The target is a DUF4251 domain-containing protein from Planctomycetia.

Target sequence: MPRALSVVLLVIVSFGQLAAQDGESNALDLRTRKAIQVFVKDAMEIAIEYEQNGDLQKAKNMYEQIHRLDSRIAGVDQKIEDLNEKLVAANQQVHMLDTSKGWMPIGMAYQGRDFRVLTAGSYNMTLAEEPSAKGFDHGDVKKNGMNPEFPLGALIGVYFTNKKPGKPFLIGKEASLKPEKNSVLYLKINVPPSIVCEGIINVGTSGWFNLPPNSAPK

Starting minibinder sequence: MNKEDLRRKKYTEAEKEAVRKAAKKFLKEYGMDEDMIQKDRVEQDEDGRLYYVPKLVPKDASEQ

This is the structural model for those sequences.
Amino acid sequence: MPRALSVVLLVIVSFGQLAAQDGESNALDLRTRKAIQVFVKDAMEIAIEYEQNGDLQKAKNMYEQIHRLDSRIAGVDQKIEDLNEKLVAANQQVHMLDTSKGWMPIGMAYQGRDFRVLTAGSYNMTLAEEPSAKGFDHGDVKKNGMNPEFPLGALIGVYFTNKKPGKPFLIGKEASLKPEKNSVLYLKINVPPSIVCEGIINVGTSGWFNLPPNSAPK
Amino acid sequence: MNKEDLRRKKYTEAEKEAVRKAAKKFLKEYGMDEDMIQKDRVEQDEDGRLYYVPKLVPKDASEQ
């Protein structure tokens, strides 16, 4: 036993000399690692409690803080992804569309990601002014600002990418959508400027649409 | 014609119905389905003008 203790003492002395070369910086490095380990332990416990309480956004935020401090911690990346999928699946928003306006921005749509649009409510349209011997005369509305591919008064959408509009498409009462590029969805009622609409319709969106930056695809 | 004459103009029920029929024909010509029209009316403003005012709902996507 005494000879085995003597070998251990020689090894301990050798490591002590190496540590003494940068002793103050090594002590601060150790203090830093310990502070991070304490934070990570506490933050993991808090994140689990947020999840158990159903506060998935706060739980995700805690796991993201842990990941910024140490990206190698097992299971944290998968936890962030799983929480994000739950948050997207629960993502439901309501937008008020003023039918008297032209194209209205609704929110961000993400390349290759599904989202859904639902509409509810009604609006008024005003067409004729005064009777004449010729009846209505709104001209050829297909030549005067109506999109001719869709019914007059239909809800239509378009994606804007880099402030350039794409090809309009029909929404109707509901649509499931998957944009080819990151874009902003715009909606309007398909009428020429000469036909006045009045009223607000509610536009419900769900899925991969108008997410916070930390939930949006990268 | 003065403003009081315009405000006092009385349209017959036939004239109001003609406006309604012409407006519905116009809407149908441009692809509006009758199912989009919940209710309609003909209104007269303070200047004596007649308007067709349909109340519309978005069309069901399954009929697209």

All structures and binding outcomes here are computational predictions, and none has been measured.

The first mutant of the binder is Y30L+V57N. Y30, in helix 2, rests against target V141, K142, M146 and L152 and shares a backbone hydrogen bond with L152, while loop residue V57 only grazes target G121 and S122. The pair is predicted to impair binding, so the starting design remains the incumbent. No reliable binding geometry emerges. Leucine may be too short to cover the surface that tyrosine spans, although V57N could also contribute.

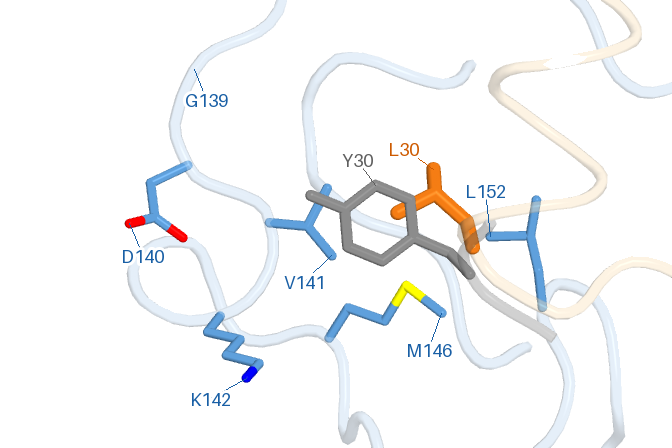
Y30L beside target V141, K142, M146 and L152, with the old side chain gray, the new one orange and target residues blue. Throughout, dashed lines are the polar contacts of just the one model drawn; the discussion ignores those that don't recur across predictions.

In L27E+D60E, the original helix 2 leucine touches target L127, and the loop aspartate lies at the fringe of target K173. This mutant is inferior by the score and is discarded. Its placement is uncertain, but putting a carboxylate against a leucine seems a likelier problem than lengthening a peripheral acidic side chain.

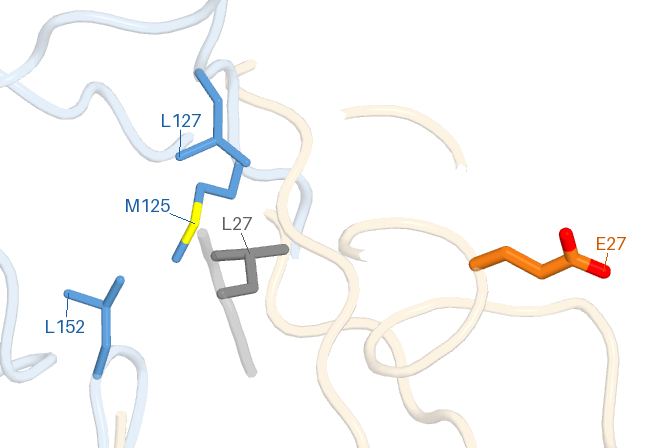
L27E overlaid on the incumbent's pose, with target M125, L127 and L152.

L50A+V57L alters binder strand 2, where L50 forms a backbone hydrogen bond with target E129 and leans on P131, along with the lightly engaged V57. The substitutions are predicted to destabilize the complex. New contacts cannot be assigned. Alanine offers less nonpolar surface and favors strands less than leucine does, which may loosen the pairing with the target.

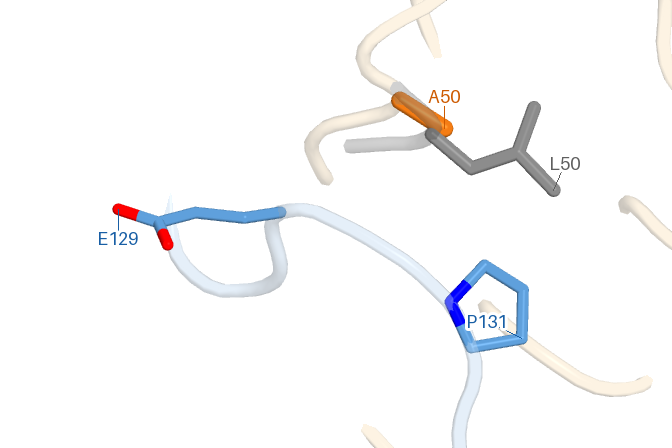
L50A on the incumbent's pose, near target E129 and P131.

G31T+L50W replaces the same leucine together with G31, a loop residue that brushes target P151. The combination is predicted to be deleterious, and the incumbent stays. With no dependable model of the complex, the cause is open: tryptophan may be too bulky at the strand, or beta-branched threonine may strain the loop.

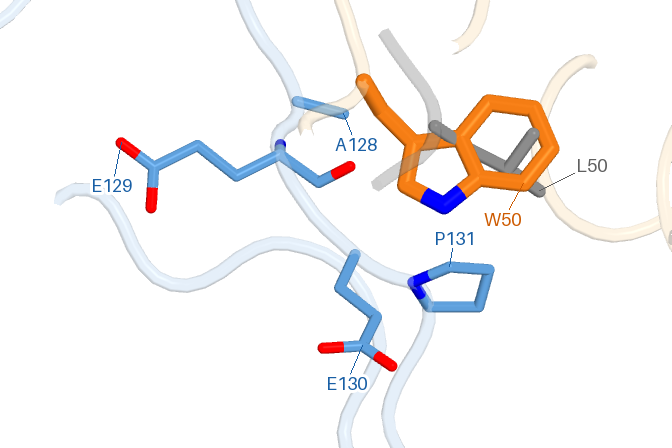
L50W superimposed on the incumbent's pose beside target A128, E129, E130 and P131.

Next comes A22K+Y52D. A22 in helix 2 contacts target F136, and Y52 in strand 2 both packs against target L127 and hydrogen-bonds to its backbone. By the score, the mutant is inferior. It finds no convincing position on the target. Aspartate is a poor strand former and cannot replace aromatic packing, so Y52D is a plausible cause, though the lysine is not tested alone.

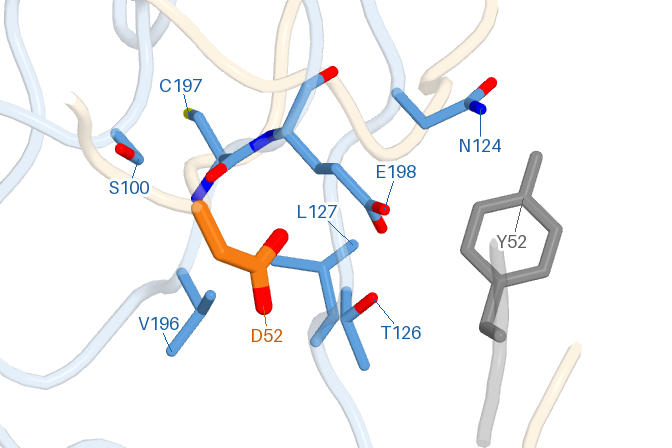
Y52D on the incumbent's pose, with target residues including N124, T126 and L127.

Y30H+L56S changes the tyrosine lying against target V141, K142, M146 and L152, and also L56 of strand 2, which pairs with the backbone of target Y123 and packs against Y123 and M125. Binding is predicted to be impaired, leaving the starting design in place. The bound arrangement is unresolved. Both replacements are smaller and more polar, so nonpolar contact may suffer at both sites.

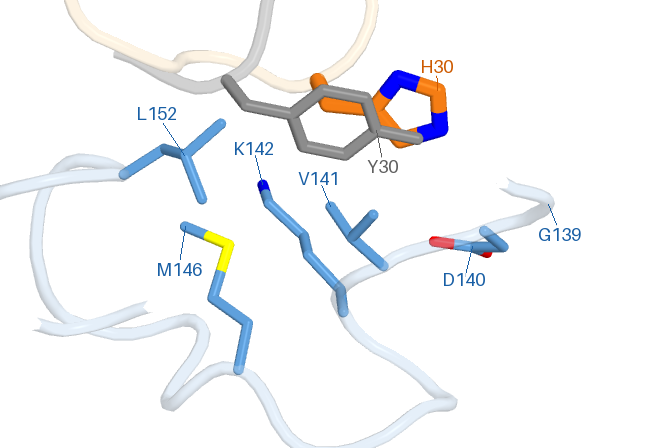
Y30H overlaid on the incumbent's pose among target V141, K142, M146 and L152.

M32L+K39S involves a loop methionine that touches target M125 and a strand 1 lysine with no persistent target contact. It is predicted to improve binding greatly and becomes the incumbent, carrying both substitutions forward. L32 now lies against target L152, while S39 still has no regular partner. Binder R7 gains a salt bridge to target E130, and binder M36 reaches target A154. The backbone hydrogen bond to target L152 passes from binder Y30 to G31, Y30 stops packing there, and binder F26 leaves target I195. Leucine may reseat the loop, or serine may act through the binder's own fold; the pair does not separate these possibilities.

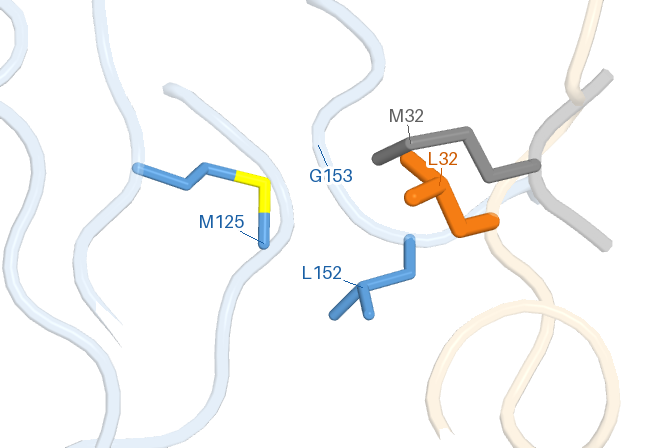
M32L with target M125, L152 and G153.

R41K+Y52H is made on this new background. R41 in strand 1 skims target N124, and Y52 keeps its backbone bond to target L127 while now resting on E129. The prediction is a strongly destabilized complex, with no trustworthy geometry. Since R41K is conservative and peripheral, the smaller, more polar ring at 52 is the likelier cause.

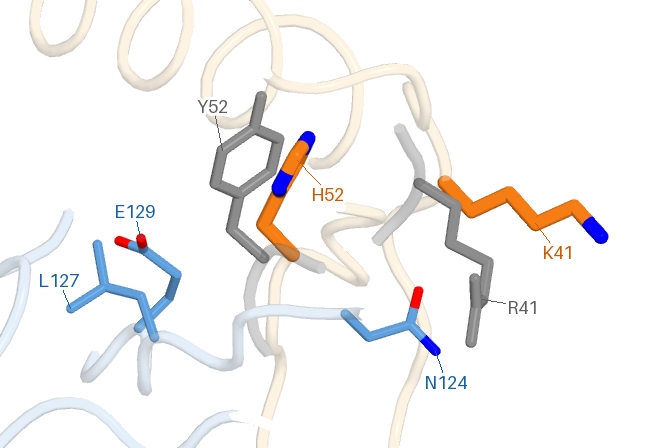
R41K+Y52H on the incumbent's pose, with target N124, L127 and E129.

Y30F+L56A removes the hydroxyl from Y30, here touching target V141 and K143, and trims the leucine that sits on target Y123 and M125. This mutant is far inferior by the score. Its contacts cannot be read reliably. Alanine probably leaves the nonpolar patch uncovered, but a role for the tyrosine hydroxyl cannot be excluded.

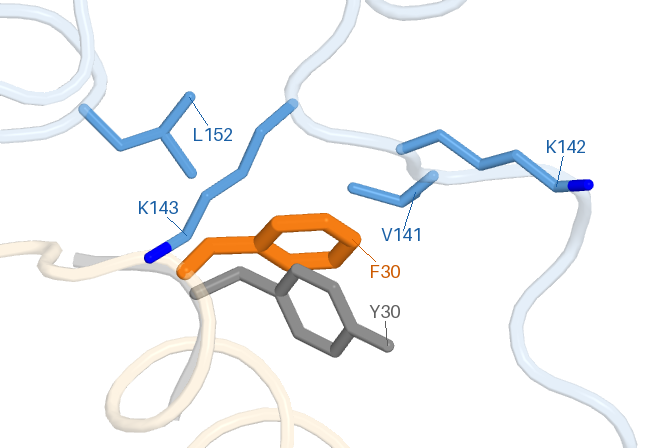
Y30F superimposed on the incumbent's pose near target V141, K142, K143 and L152.

In L32W+K55L, the outgoing residues are the loop leucine against target L152 and a strand 2 lysine against target S122. The pair is predicted to be highly deleterious. No clear binding mode results. An indole ring may be too large for the space beneath the loop, though the loss of lysine may matter too.

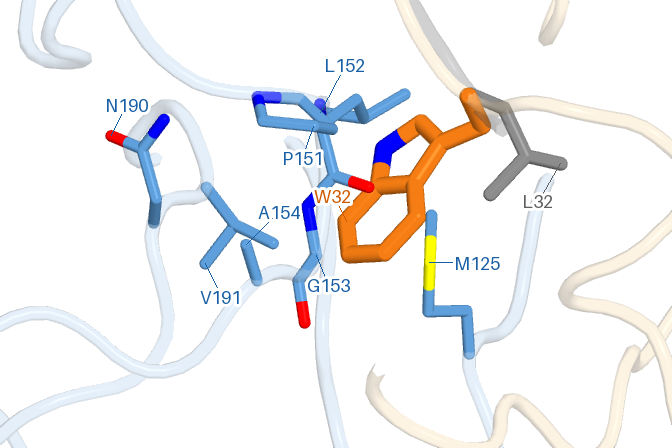
L32W on the incumbent's pose, with target M125, P151, L152 and A154.

Y11N+F26L exchanges two aromatic residues: loop Y11, which contacts target F136, and helix 2 F26, which lies against target L127, H138 and V141. It is predicted to impair binding and is not kept. N11 makes no lasting contact, and L26 touches target G135 and F136 instead of the former partners. Binder R7 also loses its salt bridge to target E130, and binder K59 its contact with target P151. The smaller side chains probably fill this region less well.

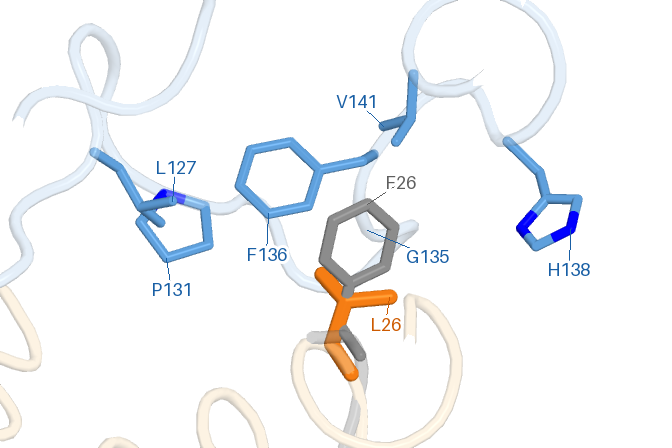
F26L amid target L127, G135, F136, H138 and V141.

A22R+L32M lengthens a helix 2 alanine that only just reaches target H138, and restores methionine in place of the leucine on target L152. The mutant is predicted to stabilize the complex and takes over as incumbent, now differing from the start by A22R+K39S. The binder shifts on the target. R22 forms a salt bridge with target E129 and packs against F136, and M32 spans target M125 and L152. Binder F26 adds target D137 and L152, and binder Y30 adds target M146, while the contacts gained earlier by binder R7, G31 and M36 disappear. Arginine plausibly suits this spot because it offers a charged tip to the acid and a long stem to the ring, but methionine may share the credit.

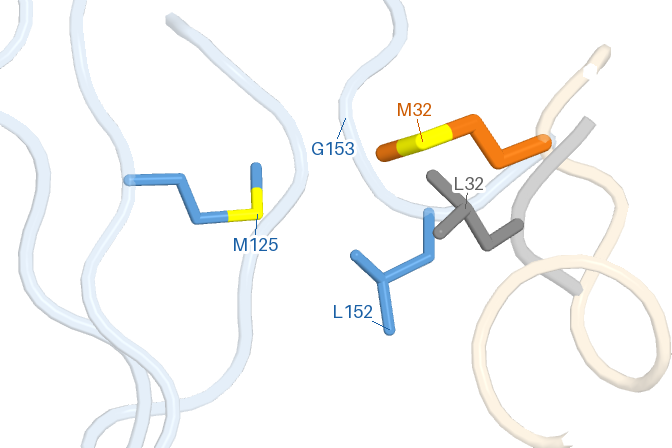
L32M with target M125, L152 and G153.

G31W+L50I replaces the glycine at the edge of target P151 and the leucine whose backbone pairs with target E129. The predicted effect is about neutral, so neither substitution is adopted. W31 settles against target P151, I50 preserves the backbone bond, and binder F26 picks up target I195. Isoleucine favors strands, which may explain its tolerance. The added packing brings no evident gain, for reasons the contacts do not reveal.

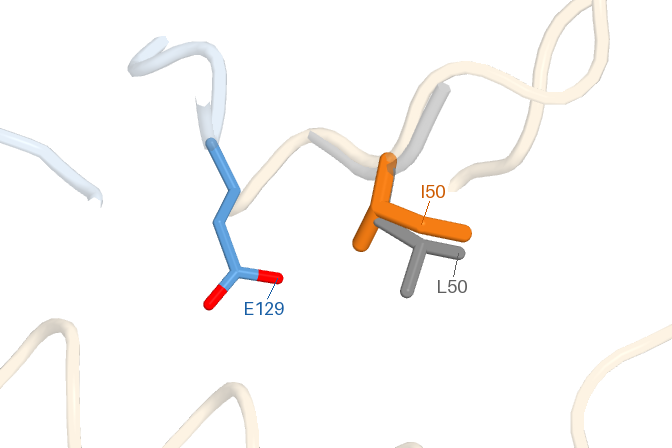
L50I next to target E129.

G31I+V57S changes that glycine again, along with the loop valine that now rests on target S122. Binding is predicted to be severely impaired. The mutant cannot be placed with confidence. Because tryptophan is tolerated at 31, size alone is an unlikely explanation. Beta branching, shared with the earlier threonine, may be unsuitable there, or serine may give up useful packing at 57.

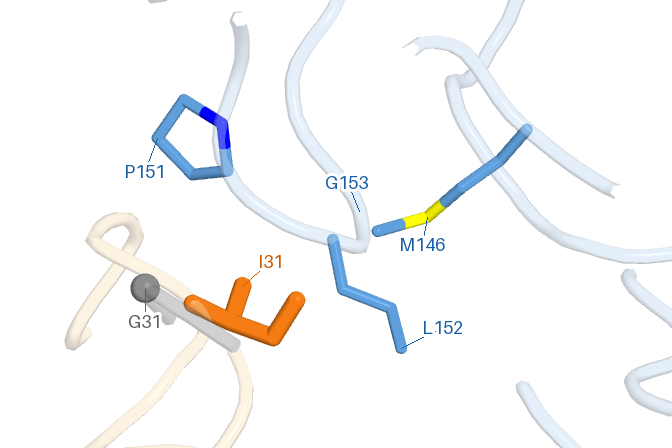
G31I overlaid on the incumbent's pose beside target M146, P151, L152 and G153.

With M32E+Y52I, the binder gives up the methionine across target M125 and L152 and the tyrosine that pairs with target L127 and packs against L127 and F136. The result is far inferior by the score, and its geometry is uncertain. Burying glutamate between nonpolar residues is probably costly, and isoleucine, though comfortable in a strand, may lack the reach of the ring.

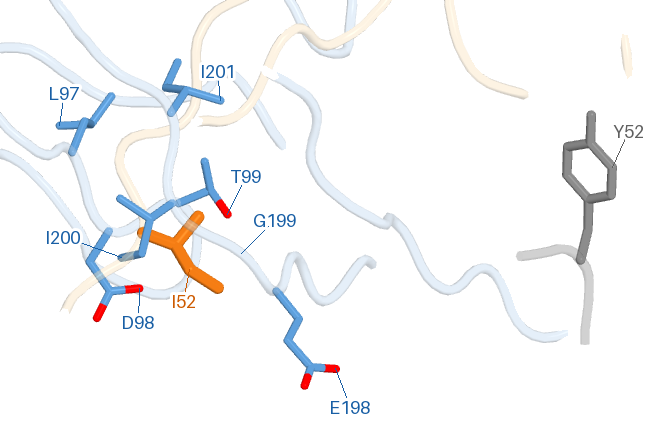
Y52I on the incumbent's pose, with target residues including L97, T99, E198 and I201.

R22H+L56F acts on the arginine engaging target E129 and F136 and on the leucine covering target Y123 and M125. Together they are predicted to destabilize the complex greatly. No new contacts are established with confidence. Histidine is shorter than arginine and mostly uncharged, so it would probably forfeit the salt bridge, while phenylalanine may fit poorly at 56 despite being hydrophobic.

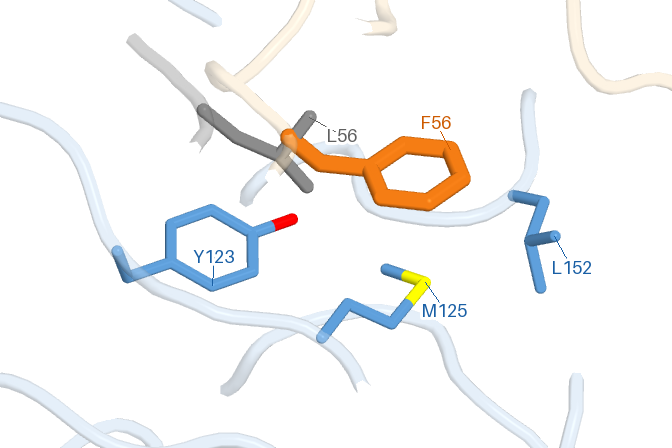
L56F near target Y123, M125 and L152.

F26L+K55L combines two substitutions seen earlier with other partners. In this incumbent, F26 contacts target L127, F136, D137 and L152, and K55 contacts target S122. The pair is predicted to be deleterious. L26 retains only F136, whereas L55 keeps S122 and adds target Y123. Binder V19 and V53 gain target E129 and N124 respectively, but binder M32 and Y52 lose their packing on target L152 and L127. Both mutants containing F26L fall behind, suggesting that contacts elsewhere do not readily make up for this ring.

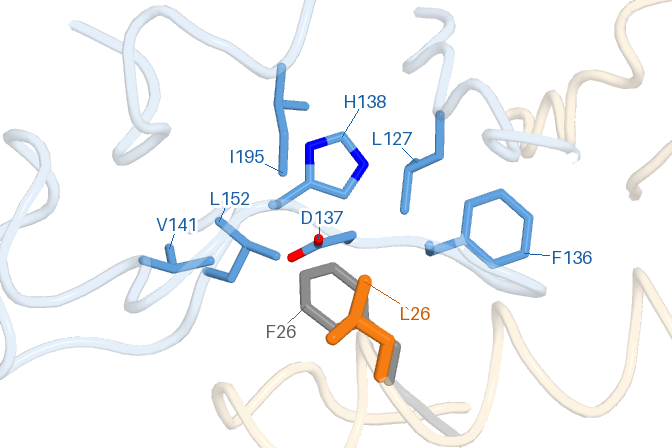
F26L among target L127, F136, D137 and L152.

Y30D+M32W replaces the methionine on target M125 and L152 and the nearby tyrosine, which now hydrogen-bonds to target D137 and the L152 backbone while packing against V141, K142, M146 and L152. It is predicted to impair binding sharply, and the incumbent stands. No reliable complex is obtained. Aspartate would remove the ring and bring negative charge near target D137, and tryptophan may again crowd the loop.

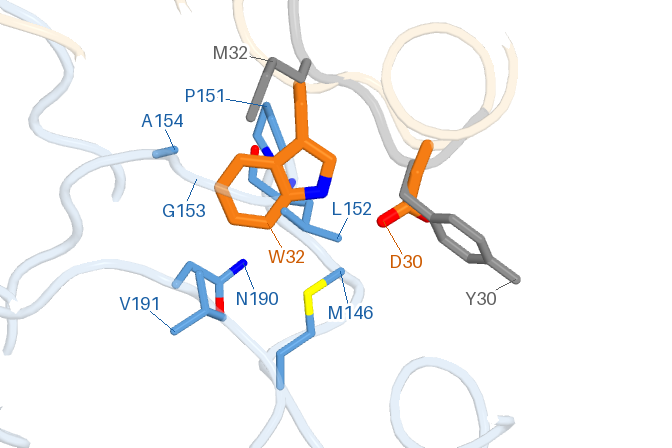
Y30D+M32W on the incumbent's pose, with target M146, P151, L152 and A154.

The best design overall is therefore the starting binder with A22R+K39S. It is far superior to the start by the score, and its interface is predicted with confidence.

Final sequence: MNKEDLRRKKYTEAEKEAVRKRAKKFLKEYGMDEDMIQSDRVEQDEDGRLYYVPKLVPKDASEQ

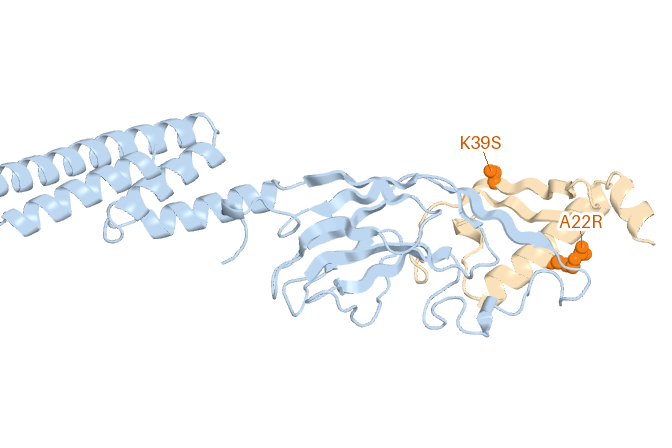
The whole final complex, with the target pale blue, the binder pale orange and the side chains of A22R+K39S as orange spheres.

The predictions favor a binder that pairs a strand with the target and lays a helix over the adjoining nonpolar surface. Binder L50, Y52, P54 and L56 make backbone hydrogen bonds to target E129, L127, M125 and Y123 respectively. Along this strand, the preferred side chains are tyrosine at 52, leucine at 56, and leucine or isoleucine at 50. On the helix side, the models favor arginine at 22 for target E129 and F136, phenylalanine at 26 and leucine at 27 for the surface around target L127 and L152, and tyrosine at 30 for target D137, V141 and M146. Binder position 32 suits a medium-sized nonpolar residue, methionine or leucine. Serine at 39 is present in both improved designs without a contact to explain it.

Because substitutions come in pairs, the individual cautions remain inferences. The predictions argue against acidic residues at binder positions 27, 30, 32 and 52, against replacing the rings at 26, 30 and 52, and against shrinking or enlarging L56. They also disfavor tryptophan at 32 or 50 and beta-branched residues at 31.